The target is FlgA, the flagella basal body P-ring formation protein from Donghicola.

Target sequence: MRVLLLLTGLLLGAPAGAETIVASRTLPARTVITESDIAFAADTTPGAATNITEVIGKEARATIYSGHPLFLSALTAPALVERNQLTTLIYELGALTISAEGRVLERGAAGDLVRVMNLSSRTIVQGAVQPDASISVSGSN

Starting binder: SHEARALFEEAKRRIIGVLNDKSLSREEKEKKIEEILLDLQRKAKSPDQKRVFRVTAVSVHEYLAAGDWGDPEALFEKIERELFQ

Here is the predicted structure of the unmutated complex.
Amino acid sequence: MRVLLLLTGLLLGAPAGAETIVASRTLPARTVITESDIAFAADTTPGAATNITEVIGKEARATIYSGHPLFLSALTAPALVERNQLTTLIYELGALTISAEGRVLERGAAGDLVRVMNLSSRTIVQGAVQPDASISVSGSN
Amino acid sequence: SHEARALFEEAKRRIIGVLNDKSLSREEKEKKIEEILLDLQRKAKSPDQKRVFRVTAVSVHEYLAAGDWGDPEALFEKIERELFQ
């Protein structure tokens, strides 16, 4: 009886540890992270995520093996466009806005500069990926 | 079509006229070309005319965005080939 109470008291008095977010399974490169992809470890690791809001919806830059910490440096914004994806190119000159059909030549997230082909002219131009996955060619960023 | 060709020739004449105007700054040329393109957009009614407008406007935008503006006649030769060949 006495020994059990002492052990219970010591366990209750243990300091709360920080938690580190780890991969619950191997996550291939380009995986967009969801709640099912993560678990919590009691250890702390410098540079690793500690809050689910830091990791959910982010994309793995490279393969993250099961049980490994989700380092913030290994995560990036999710791609909005993929290579060969068809999208709308937006050309702006002052008040004038013109759209054209385009093919994205590079994978990119919102705000990334990617090469795109205007399907009508076959001209390759550079543009910024918009939040709606269109490409802004104006260079106005 | 005859109407589409006429719209192209109007665009060529007006835009080259602005690009060759030595009294205009680069910024002034861009503003006048914007006004011309807005007017052409309003005039383009048929599907063929709308294609003329769209191809011209895109190609002119790409030309103006370049750091060094090339020959305006070469620009419109490229546009003509895309539209009518």
């Amino acid at each position: 009886m006495r020994v059990l109470l002492l052990l219970t008291g010591l366990l209750l008095g243990a300091p709360a540890g920080a938690e580190t977010i780890v991969a619950s399974r191997t996550l291939p490169a380009r995986t967009v992270i969801t709640e099912s992809d993560i678990a919590f470890a009691a250890d702390t690791t410098p540079g690793a995520a500690t809050n689910i809001t830091e990791v959910i919806g982010k994309e793995a830059r490279a393969t993250i093996y099961s049980g490994h910490p989700l380092f913030l440096s290994a995560l990036t914004a999710p791609a909005l466009v993929e290579r060969n994806q068809l999208t709308t190119l937006i050309y702006e000159l002052g008040a004038l806005t013109i759209s054209a059909e385009g093919r994205v030549l590079e994978r990119g997230a919102a705000g990334d500069l990617v090469r795109v082909m205007n399907l009508s002219s076959r001209t390759i131009v550079q543009g910024a990926v918009q939040p709606d996955a269109s490409i802004s060619v104006s260079g106005s960023n | 079509s005859h109407e589409a060709r006429a719209l192209f020739e109007e665009a060529k004449r007006r835009i080259i006229g602005v690009l060759n105007d030595k009294s205009l700054s680069r910024e002034e040329k861009e503003k006048k070309i914007e006004e011309i393109l807005l007017d052409l957009q309003r005039k383009a009614k048929s599907p063929d005319q709308k294609r003329v407008f769209r191809v011209t406007a895109v190609s002119v935008h790409e030309y103006l965005a370049a750091g060094d503006w090339g020959d305006p006649e070469a620009l419109f030769e490229k546009i003509e080939r895309e539209l009518f060949q």

All structures and changes in binding described here are computed predictions, not measurements.

The first step combines L38V and E82Y. The binder's L38, in helix 2, rests on target L96, and E82, in helix 4, hydrogen-bonds to target S120. The calculation disfavors the pair. V38 still reaches L96, but Y82 only leans on S120, and binder L37 and H61 lose their hold on target L96 and E92, respectively. A shorter hydrophobe or the missing hydrogen bond could be responsible.

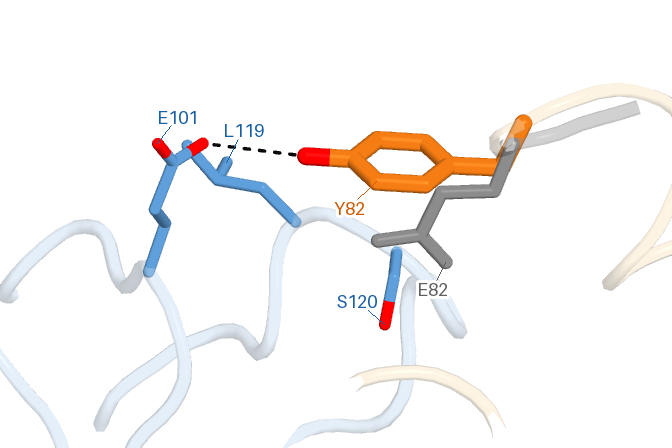
E82Y near target E101, L119 and S120, with the old binder laid onto the new pose, the old side chain gray, the new one orange and target residues blue. Here and below, any dashes link polar atoms that lie close in one sampled model; the text goes by what most predictions agree on, which may be fewer bonds.

Step two makes Q41R and A66E. Q41 only grazes target L96, and A66, in a loop, has no lasting contact. This variant is favored and becomes the current lead. R41 lies against L96, plausibly using its long aliphatic stem, while E66 stays off the target. That points toward the arginine, though neither mutation is tested alone.

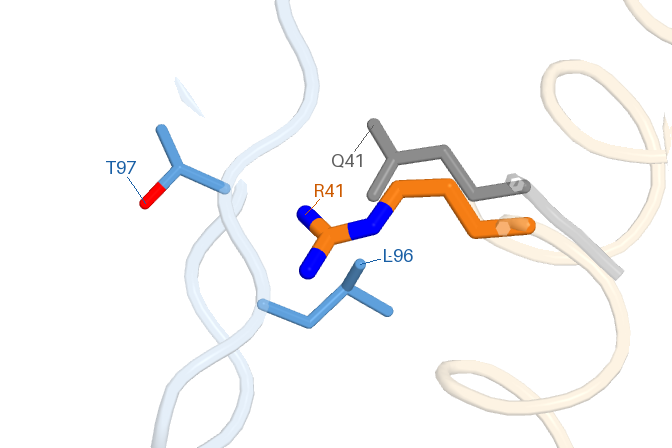
Q41R beside target L96 and T97.

Next come E34Y and V58M. E34 touches target L93 and G94 and hydrogen-bonds to the backbone of A95, while V58, in helix 3, sits on target Y91 and I98. The calculation strongly disfavors the combination. It finds no reliable placement for the binder, so the contacts cannot explain the result.

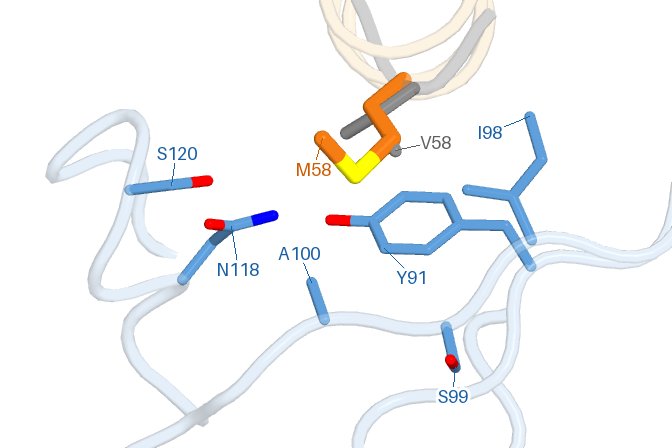
V58M among target Y91, I98, A100 and N118.

Step four pairs F53D with R54G in helix 3, where F53 contacts target L96 and R54 brushes I98. These mutations are heavily disfavored, and the binding mode is again uncertain. Putting a charge against a leucine and a glycine within a helix could both be costly.

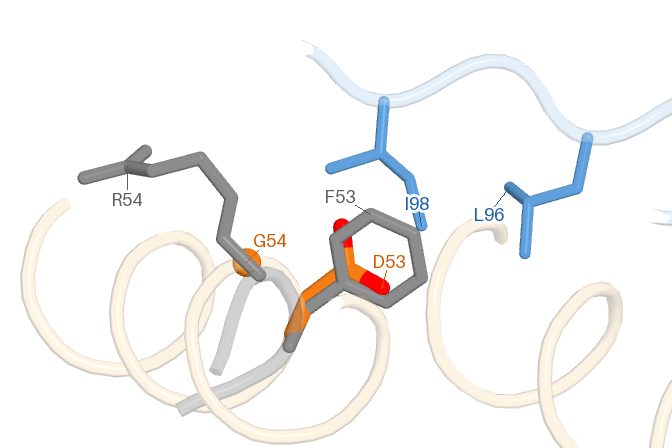
F53D and R54G with target L96 and I98.

E34L alone replaces the glutamate that meets target L93, G94 and the A95 backbone. The calculation is essentially indifferent, and the mutation is not kept. L34 retains only L93, so a better hydrophobic match may offset the lost hydrogen bond.

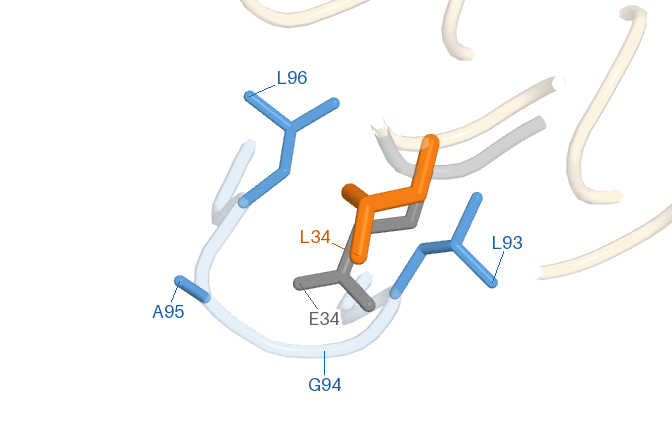
E34L beside target L93, G94, A95 and L96.

Step six, V58Y, enlarges the side chain sitting on target Y91 and I98. It is favored by the calculation and joins the current lead. Y58 keeps Y91 and trades I98 for A100 and N118, while binder E82 loses its hydrogen bond to target S120. The ring probably spans surface that valine cannot reach.

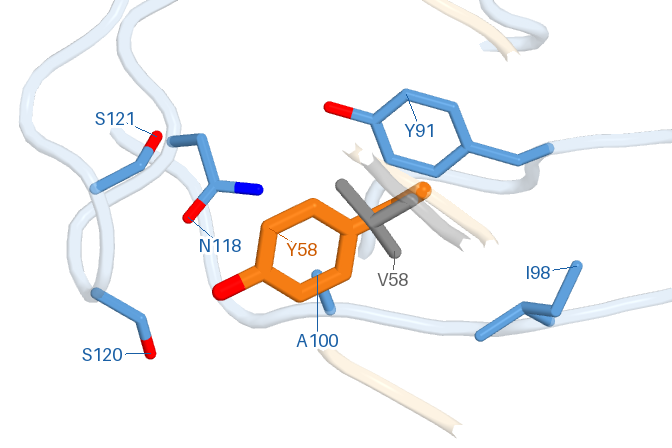
V58Y among target Y91, I98, A100 and N118.

E30K reverses the charge of a helix 2 residue with no persistent target contact. The change is disfavored. K30 just skims target L93, and although binder R41 and Y58 gain hydrogen bonds to the target backbone, F53, R54 and A57 come away from target L96 and I98. Losing that hydrophobic cover may be the cost, but why it happens is unclear.

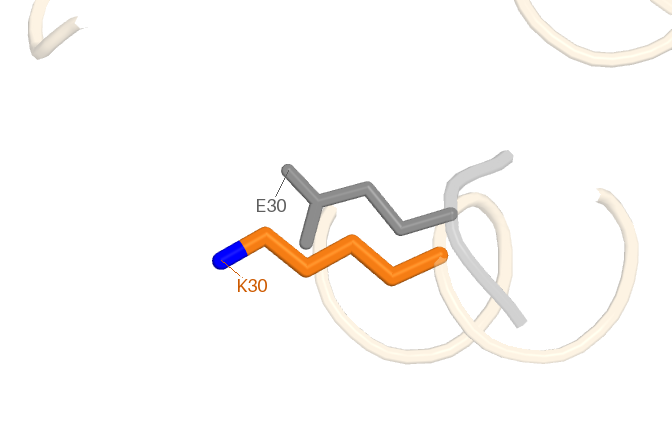
E30K, with no target residue close enough to be drawn.

Step eight introduces F53I and E62F. F53 lies on target L96, while E62 hydrogen-bonds to target Y91 and contacts T123 and V125. The calculation strongly disfavors this variant and yields no trustworthy arrangement of the complex. Phenylalanine cannot make the glutamate's hydrogen bond, but the smaller, branched residue at 53 could also be to blame.

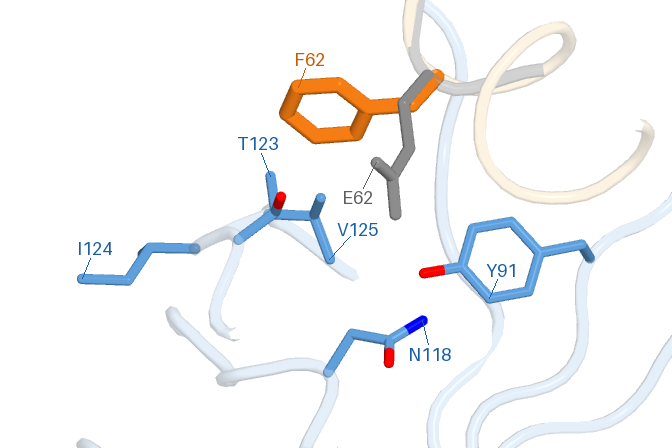
E62F near target Y91, T123 and V125, with the variant laid onto the earlier design's pose.

Y58I removes the ring that touches target Y91, A100 and N118. It is disfavored, so tyrosine stays. I58 falls back on Y91 and I98, just as valine did, and binder K78 loses a hydrogen bond to target T123. This supports the idea that reach matters here.

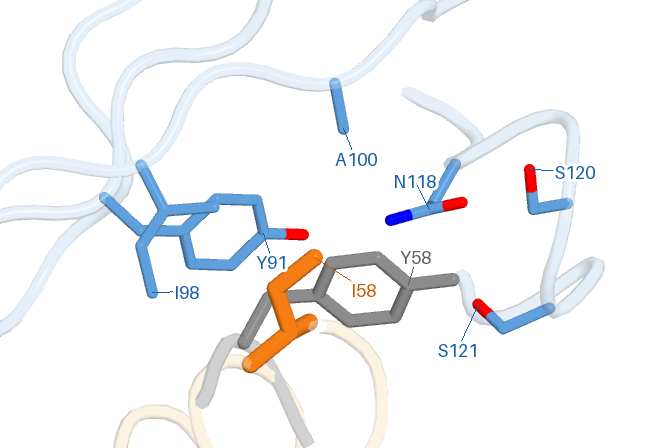
Y58I among target Y91, I98, A100 and N118.

In step ten, A65F puts a large group where a helix 3 alanine meets target G139. The calculation disfavors it. F65 contacts target S138 instead, and despite new hydrogen bonds elsewhere, binder R41, F53 and R54 lose contacts with target L96 and I98. The bulk may shift the binder away from that patch.

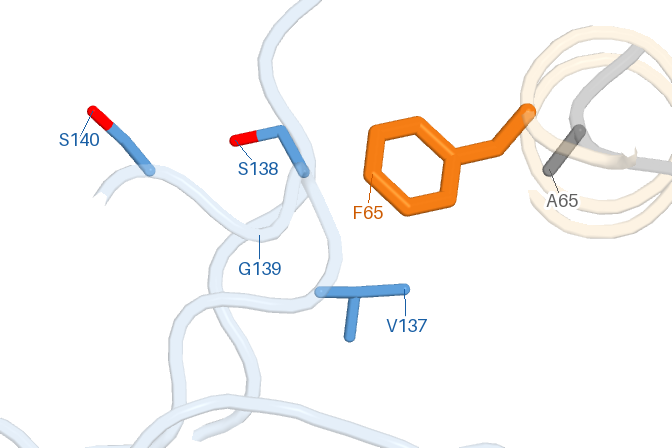
A65F beside target V137, S138, G139 and S140.

A65G goes the other way, removing the methyl that touches target G139. This too is disfavored. G65 hardly reaches G139 and S140, and binder F53, R54 and A57 slip off target L96 and I98. Alanine seems the best fit of the three, and it also stabilizes a helix better than glycine.

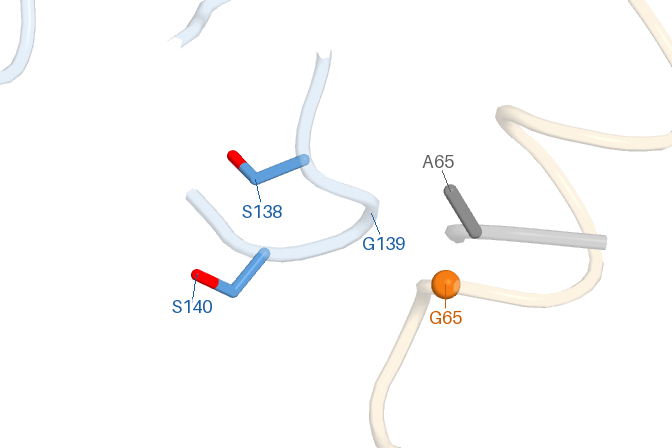
A65G beside target S138, G139 and S140.

Step twelve combines Y58F and E82K. Y58 contacts target Y91, A100 and N118, while E82 now lies against target S120 and S121, hydrogen-bonding to the latter's backbone. The pair is disfavored by the calculation. F58 keeps the tyrosine's partners and adds I98, and K82 bonds to target T123 instead, but binder F53, R54 and A57 again leave target L96 and I98. The missing hydroxyl and the charge reversal cannot be judged separately.

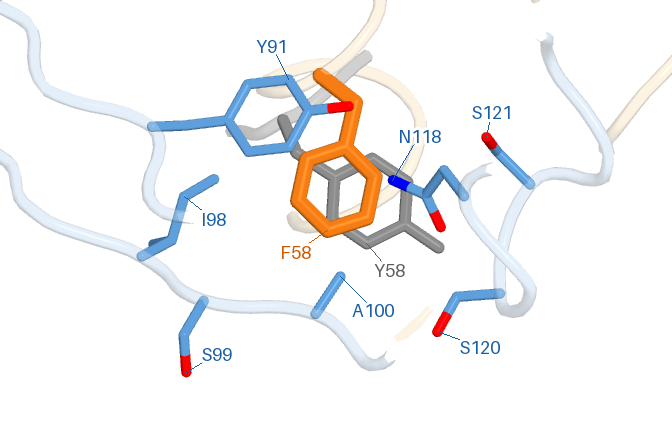
Y58F among target Y91, I98, A100 and N118.

R54Q and H61I follow, both in helix 3. R54 rests on target I98, while H61 touches target Y91 and V137 and hydrogen-bonds to the E92 backbone. The calculation favors them, and both enter the current lead. Q54 hydrogen-bonds to the backbone of target S99, and I61 nestles against Y91 and L93. Binder Y58 moves from target A100 to S121, and E30 and L64 gain target S140 and G139, though R41 and A57 give up L96 and I98. A hydrophobe between nonpolar side chains and an amide at exposed backbone both make chemical sense, and either may supply the gain.

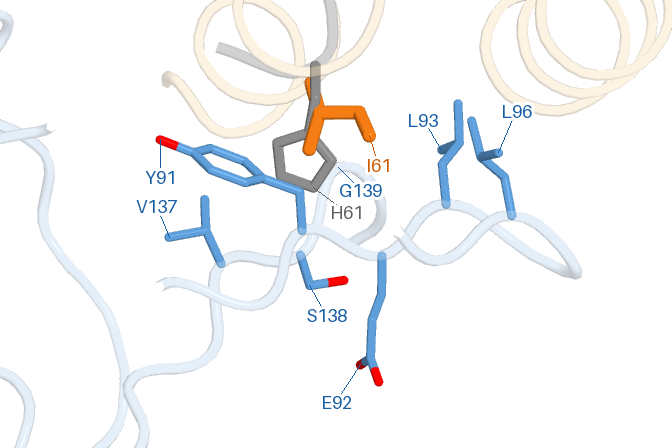
H61I among target Y91, E92, L93 and V137.

Step fourteen makes L37E and K78L, changing a leucine on target L96 and a lysine hydrogen-bonded to target T123. The calculation shows no clear preference, and neither is kept. E37 still touches L96, presumably through its methylenes, while L78 loses the target. Binder Y58 takes over the bond to target S99 from Q54 and gains contact with A100, which may compensate.

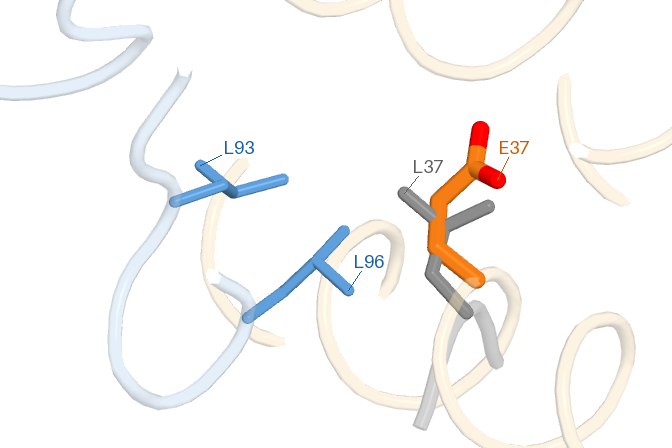
L37E beside target L93 and L96.

R26K alters an arginine in helix 2 that only glances off target N141. Predicted binding is about unchanged, and the current lead stands. K26 makes no sustained contact, as might be expected for a like-charged swap at the rim.

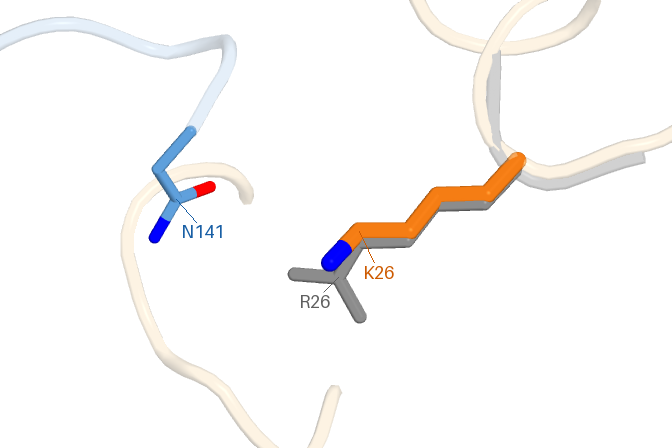
R26K near target N141.

Step sixteen pairs R41N with Y58H. R41 now hydrogen-bonds to the backbone of target T97, and Y58 contacts target Y91, N118 and S121. The calculation strongly disfavors the result. N41 no longer engages the target, and H58 touches Y91 and I98 and hydrogen-bonds to N118, but gives up S121. Binder Q54 also loses its bond to target S99. Shorter side chains and lost backbone bonds are a likely cause, though the two mutations are not separated.

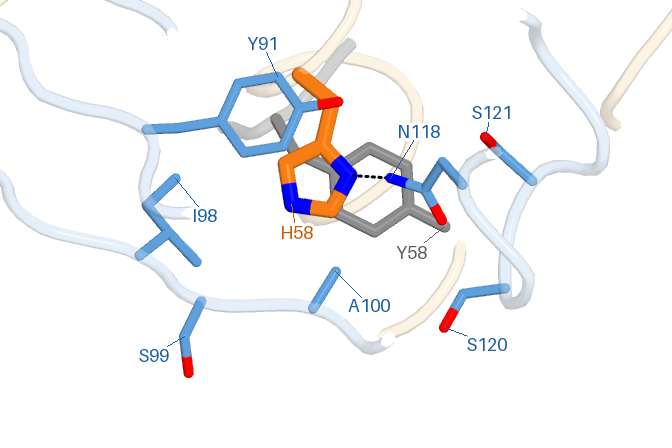
Y58H among target Y91, I98, N118 and S121.

The best design comes from step thirteen and carries Q41R, R54Q, V58Y, H61I and A66E. The calculation strongly favors it over the start and models its interface with confidence.

Final binder: SHEARALFEEAKRRIIGVLNDKSLSREEKEKKIEEILLDLRRKAKSPDQKRVFQVTAYSVIEYLAEGDWGDPEALFEKIERELFQ

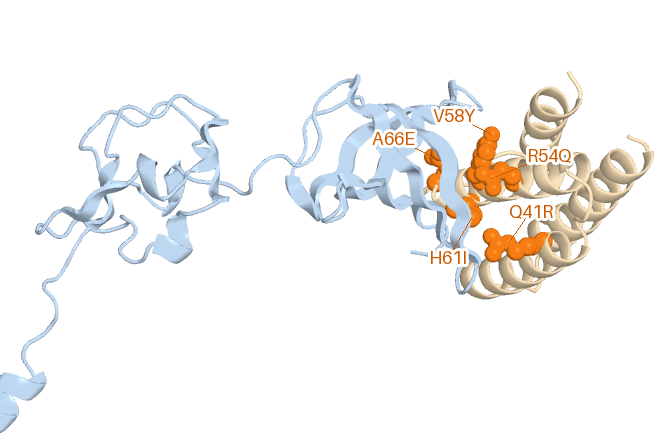
The final complex, with the target pale blue, the binder pale orange and side chains that differ from the start as orange spheres.

For this target, the predictions favor a binder whose helices 2 and 3 cover the strand residues Y91, L93, L96 and I98. On the binder, that means hydrophobes at 38, 53, 61 and 64, and above all a tyrosine at 58, long enough to span target Y91 and N118. Around this core, the favored design places R41 and Q54 at the backbone of target T97 and S99, and E62 at target Y91, although none of these is tested alone. Position 65 prefers alanine and position 30 prefers glutamate to lysine, while 26, 34, 37 and 78 tolerate some change.

The predictions argue against a shorter aliphatic residue at 58, bulk or glycine at 65 and, less certainly, replacing F53, E62 or E82 or shortening R41. They also caution against simply adding hydrogen bonds, since several disfavored variants gain them while uncovering target L96 and I98.